The binder covered a mostly helical face of RelE, a bacterial addiction module toxin, along with the edge of a neighbouring strand. This surface mixed hydrophobic side chains with charges of both signs.

Target sequence: MKVIIDDDTYKLLDSLNAKEYAKCLRIIGLLEEHGQVLGMPQSRYISDGLLELRVRGKRELRMFYFFHNKSAFIIHSFIKKTQNTPPQELRKALKKKSEHLRDYNL

Starting nanobody: QVQLVQSGGGLVQAGGSLRLSCAASVRVSSLALIGWYRQAPGKQRELVADIVGADYINYADSGKGRFTISRDNAKNTVYLQMNRLKPEDTAVYYCHALLLSGGATLAWGQGTQVTVSS

In silico complex, binder last:
Amino acid sequence: MKVIIDDDTYKLLDSLNAKEYAKCLRIIGLLEEHGQVLGMPQSRYISDGLLELRVRGKRELRMFYFFHNKSAFIIHSFIKKTQNTPPQELRKALKKKSEHLRDYNL
Amino acid sequence: QVQLVQSGGGLVQAGGSLRLSCAASVRVSSLALIGWYRQAPGKQRELVADIVGADYINYADSGKGRFTISRDNAKNTVYLQMNRLKPEDTAVYYCHALLLSGGATLAWGQGTQVTVSS
Repeated sequence: MKVIIDDDTYKLLDSLNAKEYAKCLRIIGLLEEHGQVLGMPQSRYISDGLLELRVRGKRELRMFYFFHNKSAFIIHSFIKKTQNTPPQELRKALKKKSEHLRDYNL
Repeated sequence: QVQLVQSGGGLVQAGGSLRLSCAASVRVSSLALIGWYRQAPGKQRELVADIVGADYINYADSGKGRFTISRDNAKNTVYLQMNRLKPEDTAVYYCHALLLSGGATLAWGQGTQVTVSS
């Protein structure tokens, strides 16, 4: 499965320490290898075709992605500061997904 | 596209040593991650060792202290030196790399059998 990574996610990755970066790379690699069959604990379905990659550690990281045309698009990523995903992060991800699909399909 | 070509491996007596090699079609210094996994019969593929970024090295507990991963940027090659081999190290060893360039590109080598006889 081809994995496409948005620019904001690259910026977040560049901000991580080496241990966090390694964990993110390994999980991105699992997504590329397994595609749609990747599940808990590494990936969780959220809503409206949006899924999250789950990176555990001292800081909890999330990378939101969706599938389109046999590719996975990592469209929004953040450091989780609470146990629940902030509604703001979900709204950002869904907006980015909708905009991406409109541009890609049109 | 990243291509990984493995060499080394084979049959060795317990207590012996092997050196695995993995040549990349791109500069190994450009890879976000490069390293080794192994898969024994009836088991899931598991990390052995990898190099992340410039010089962050990880070892799995099973080979820690016995295995050494290294990189030769001039030869575009990553090595796994395996010392004091045990029958439990018998597996197919896979080179593995991730390139971050316009997206994520994962590559696997063809695999090489390592067999450690008692």

Residues are numbered sequentially along each chain, not by an antibody scheme. All structures and outcomes here were computed, and none was measured. Each round changed the parent, meaning the best design up to then, and was compared with it.

## Round 1: position 33

Methionine went in place of the binder's Leu33, a CDR1 residue that rested against target Leu25. Predicted binding rose, and the variant became the parent. Met33 kept Leu25 and also reached target Arg26, while framework Trp108 lost its packing against target Glu33. The longer, more flexible side chain probably covered more of the helix.

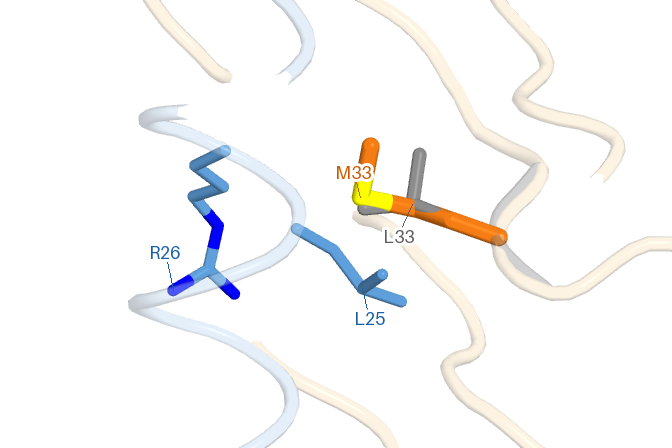
Methionine in place of Leu33, with the old side chain in gray, the new one in orange and target Leu25 and Arg26 in blue. Dashes in these pictures mark polar contacts in a single prediction; only those that persist from model to model count as bonds in the text.

## Round 2: position 56

Isoleucine was put in place of Tyr56, which lay in CDR2 across target Ala18, Lys19 and Ala22. After this change, predicted affinity was far lower. No reliable bound structure emerged, so the new contacts were unknown. A short, branched side chain may have been unable to replace the ring's broad face.

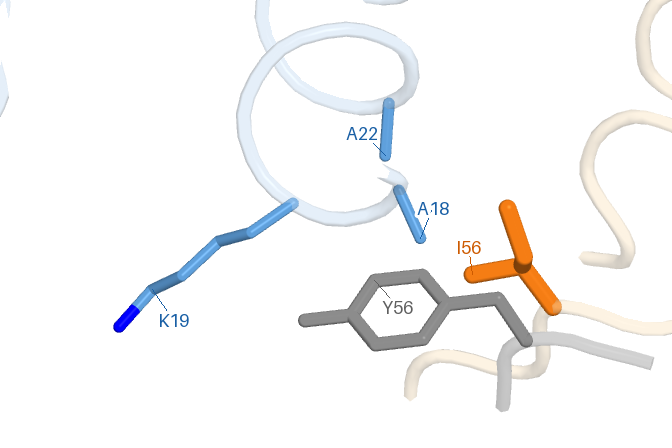
Isoleucine in place of Tyr56, with target Ala18, Lys19 and Ala22.

## Round 3: positions 56 and 98

This round combined histidine in place of Tyr56, beside target Ala18, Lys19 and Ala22, with lysine in place of Leu98, a CDR3 residue touching target Leu25. The variant's predicted engagement with the target faded sharply, and it could not be placed with confidence. Both changes brought polarity to largely nonpolar contacts, and either could have been responsible.

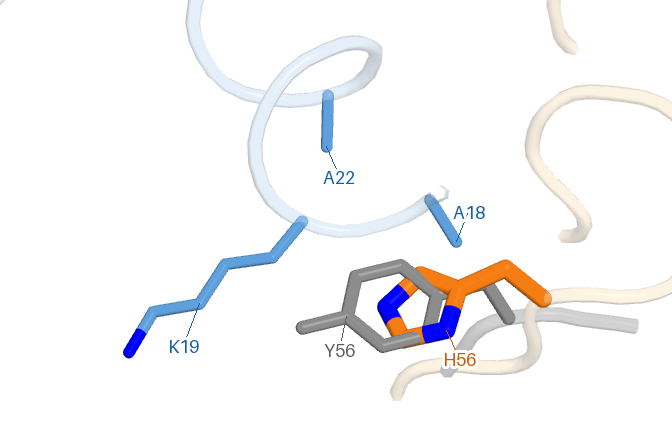
Histidine in place of Tyr56, with target Ala18, Lys19 and Ala22.

## Round 4: positions 98 and 103

Glycine in place of Leu98, which touched target Leu25, was paired with leucine in place of Gly103, whose backbone hydrogen-bonded to target Tyr10. The prediction was a steep decline from the parent, with no dependable pose. Removing a hydrophobic side chain and restricting a flexible point in CDR3 were both plausible causes, and their effects could not be separated.

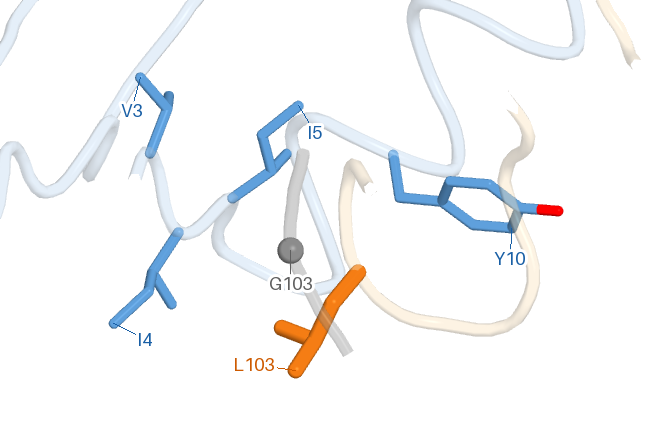
Leucine in place of Gly103, with target Val3, Ile4, Ile5 and Tyr10.

## Round 5: position 58

Aspartate went in place of Asn58, a CDR2 residue that only grazed target Ala22 and Arg26. The change helped predicted binding greatly and was carried forward. Asp58 formed a salt bridge with Arg26, which the binder's Asp50 had paired with from the start. Aspartate is about the size of asparagine, so the gain probably came from adding a complementary charge with little need for rearrangement.

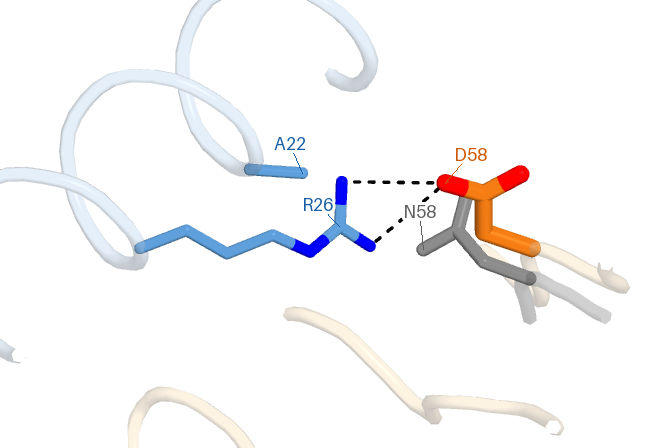
Aspartate in place of Asn58, with target Ala22 and Arg26.

## Round 6: positions 100 and 102

In CDR3, phenylalanine was put in place of Leu100, which contacted target Tyr10 and Leu25, and methionine in place of Gly102, which brushed Tyr10. Compared with the parent, this binder showed a large loss of predicted affinity. Phe100 kept both contacts and added target Ile5, Leu13 and Ile28, while Met102 still only brushed Tyr10. The wider contact did not explain the loss, though crowding by the ring or reduced loop flexibility might have.

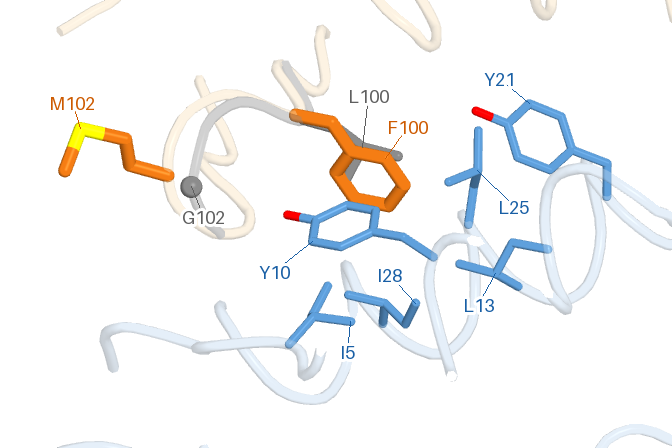
Phenylalanine in place of Leu100 and methionine in place of Gly102, with target Ile5, Tyr10, Leu13, Tyr21, Leu25 and Ile28.

## Round 7: position 98

Isoleucine was tried in place of the binder's Leu98, which sat against target Leu25. Modelled binding dropped steeply. Ile98 still touched Leu25, and the binder's Leu100 gained a contact with target Tyr21, so the contacts offered no clear cause. Branching closer to the backbone may have fitted poorly in this particular parent.

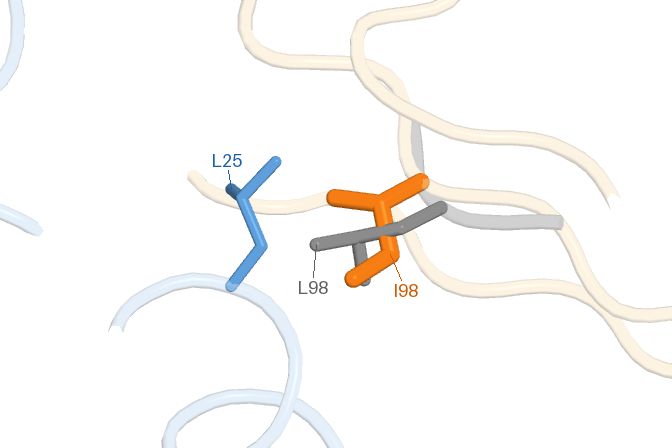
Isoleucine in place of Leu98, with target Leu25.

## Round 8: position 56

Phenylalanine in place of Tyr56 removed the hydroxyl from the ring covering target Ala18, Lys19 and Ala22. Afterwards, predicted affinity was about the same, and the parent was kept. Phe56 held Ala18 and Lys19 but not Ala22, suggesting that the ring mattered more than its hydroxyl.

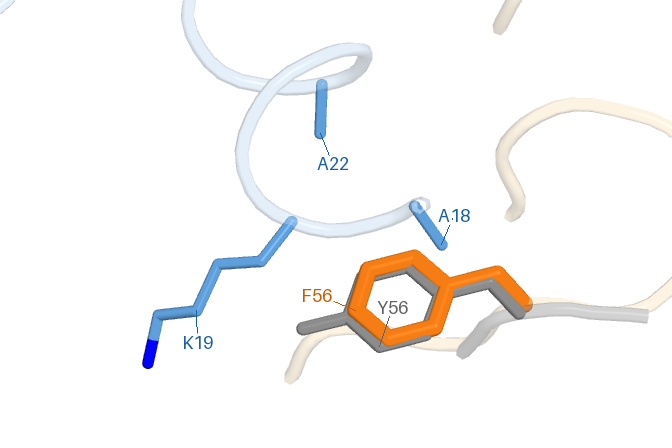
Phenylalanine in place of Tyr56, with target Ala18, Lys19 and Ala22.

## Round 9: positions 33 and 56

Tryptophan went in place of Met33, which touched target Leu25 and Arg26, and aspartate in place of Tyr56, which covered target Ala18, Lys19 and Ala22. The variant's computed engagement weakened greatly, leaving no trustworthy bound arrangement. Tryptophan may have been too bulky, or aspartate a poor substitute for a ring despite the nearby lysine. Neither was tested alone.

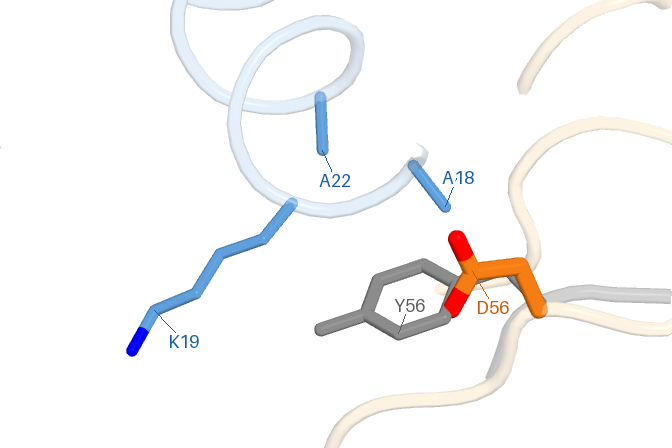
Aspartate in place of Tyr56, with the variant laid onto the earlier design's pose beside target Ala18, Lys19 and Ala22.

## Round 10: position 102

Aspartate was put in place of the binder's Gly102, which had only a marginal contact with target Tyr10. The prediction showed no real departure from the parent, and the change was not kept. Asp102 came near target Lys2 without forming a salt bridge, probably too peripheral for its charge to matter.

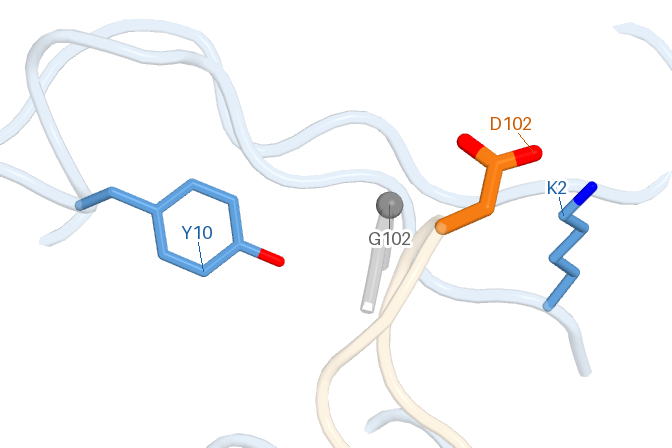
Aspartate in place of Gly102, with target Lys2 and Tyr10.

## Round 11: positions 102 and 106

Aspartate in place of Gly102, near target Tyr10, was combined with valine in place of Leu106, a CDR3 residue lying against target Gly29, Glu32 and Glu33. The pair helped predicted binding and gave the new parent. Val106 kept the same neighbours, and Asp102 made no lasting contact. Elsewhere, Met33 gained target Ala22, while framework Arg45 lost its salt bridge with target Glu33. Since aspartate alone had been neutral, valine was the likelier contributor, perhaps because its smaller size let the binder settle differently against the helix.

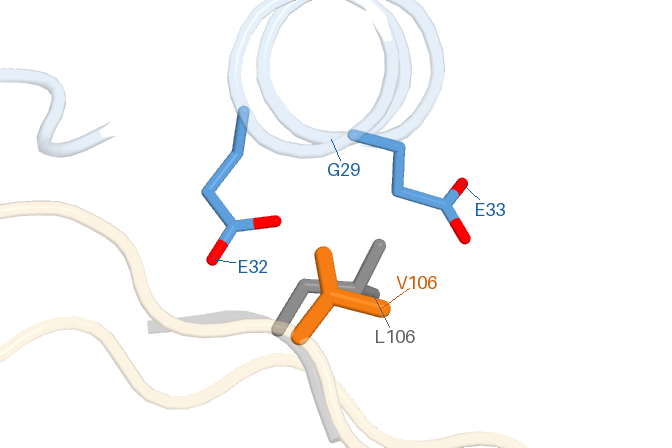
Valine in place of Leu106, with target Gly29, Glu32 and Glu33.

## Round 12: position 56

Phenylalanine in place of Tyr56 was tested on the new parent, where tyrosine still spanned target Ala18, Lys19 and Ala22. Compared with that parent, the binder showed essentially no change in predicted affinity and was not adopted. Phe56 again kept Ala18 and Lys19 and let go of Ala22, further evidence that the hydroxyl was dispensable.

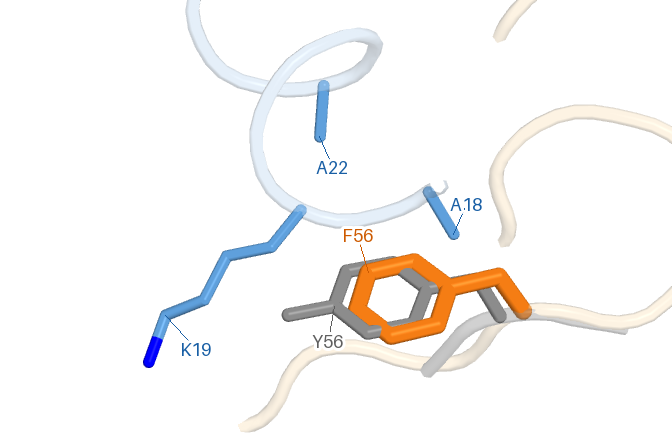
Phenylalanine in place of Tyr56, beside target Ala18, Lys19 and Ala22.

## Round 13: positions 56 and 98

Phenylalanine in place of Tyr56, over target Ala18, Lys19 and Ala22, was tried with isoleucine in place of Leu98, against target Leu25. Modelled binding held about steady, and the parent stayed. Phe56 touched Ala18 and Lys19, Ile98 touched Leu25, and the binder's Ala32 gained a contact with Leu25. Isoleucine carried no evident penalty here, unlike in round 7, so its effect seemed to depend on the surrounding sequence.

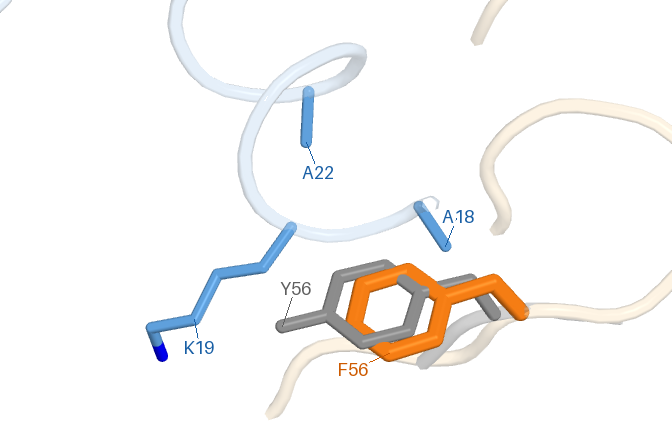
Phenylalanine in place of Tyr56, shown with target Ala18, Lys19 and Ala22.

## Round 14: position 101

Asparagine went in place of Ser101, a CDR3 residue that skimmed target Tyr10. After the change, predicted affinity was about the same, so serine stayed. Asn101 had no persistent target contact, and this position probably contributed little with either polar side chain.

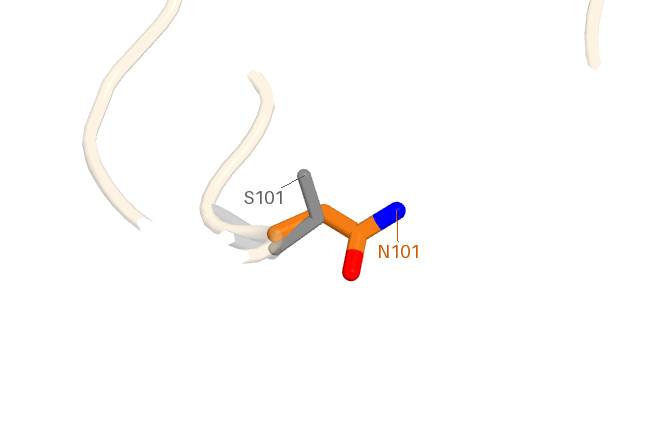
Asparagine in place of Ser101, with no target residue close enough to be drawn.

## Round 15: position 56

Isoleucine was put in place of Tyr56 on the current parent, where the ring contacted target Ala18, Lys19 and Ala22. The variant's predicted engagement fell sharply. Ile56 reached only Ala18, and the binder's Met33 lost target Ala22. Since phenylalanine had been tolerated, hydrophobicity alone seemed insufficient, and the position probably needed a ring broad enough to lie along Lys19 as well.

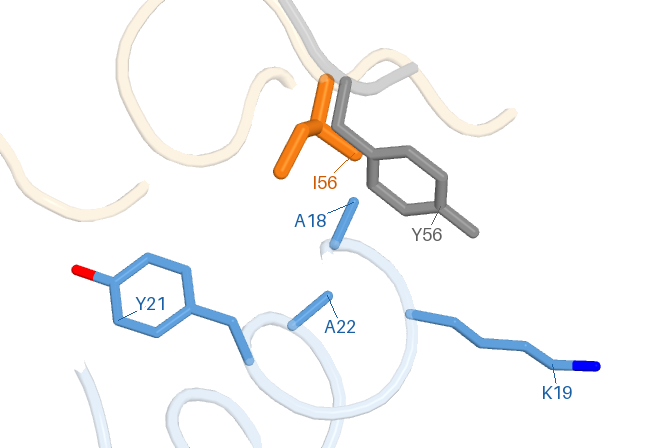
Isoleucine in place of Tyr56, with target Ala18, Lys19, Tyr21 and Ala22.

## Round 16: positions 98 and 101

Isoleucine in place of Leu98, which touched target Leu25, was paired with asparagine in place of Ser101, which skimmed target Tyr10. The prediction was roughly level with the parent, which was retained. Both new residues kept those contacts. The binder's Ala32 gained Leu25, and the backbone of Gly103 gained a hydrogen bond to Tyr10. As in round 13, this parent seemed able to accommodate isoleucine, though the added contacts brought no predicted benefit.

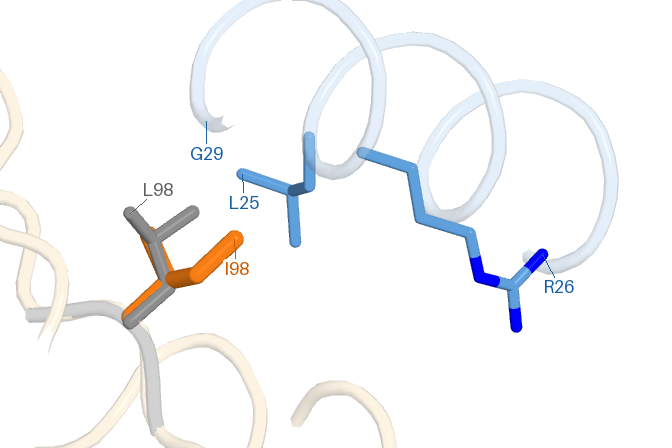
Isoleucine in place of Leu98, with target Leu25, Arg26 and Gly29.

## The resulting design

The best design came from round 11. It carried methionine in place of Leu33, aspartate in place of Asn58, aspartate in place of Gly102 and valine in place of Leu106. Its predicted binding was far better than that of the starting nanobody, and its interface was modelled with moderate confidence.

Final sequence: QVQLVQSGGGLVQAGGSLRLSCAASVRVSSLAMIGWYRQAPGKQRELVADIVGADYIDYADSGKGRFTISRDNAKNTVYLQMNRLKPEDTAVYYCHALLLSDGATVAWGQGTQVTVSS

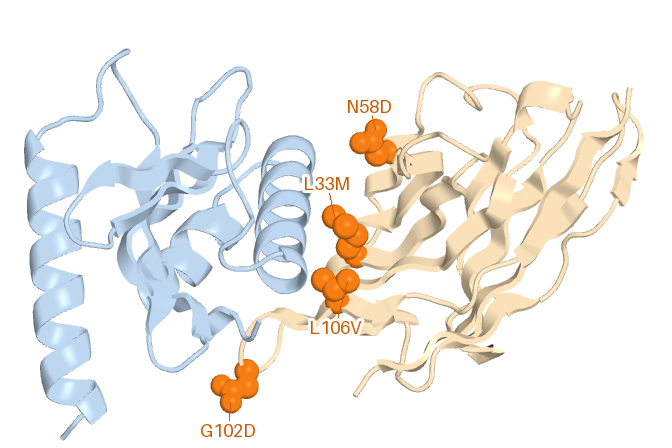
The whole final complex, with the target in pale blue, the binder in pale orange and the side chains that differ from the start as orange spheres.

## What the predictions favored

The predictions favored aliphatic side chains around target Leu25, supplied by the binder's Met33, Leu98 and Leu100, with acidic partners for target Arg26 at binder positions 50 and 58. Adding Asp58 gave the largest predicted gain. Binder position 56 needed a tyrosine or phenylalanine ring over target Ala18 and Lys19, while Val52 covered target Tyr21 and Ala22.

A compact valine at binder position 106 suited target Gly29, Glu32 and Glu33. In the final model, the binder's Trp108 packed against Glu33 and hydrogen-bonded to it, and Ala104 made a backbone hydrogen bond with target Val3. Binder positions 101 and 102 were peripheral and tolerated asparagine and aspartate, respectively.

The predictions argued against isoleucine at binder position 56 and gave no reason to prefer it at 98, where it was harmful or neutral depending on context. Histidine or aspartate at 56, lysine or glycine at 98, and bulkier residues at 33, 100, 102 or 103 all appeared in much poorer designs, but only in pairs, so their individual costs remained uncertain.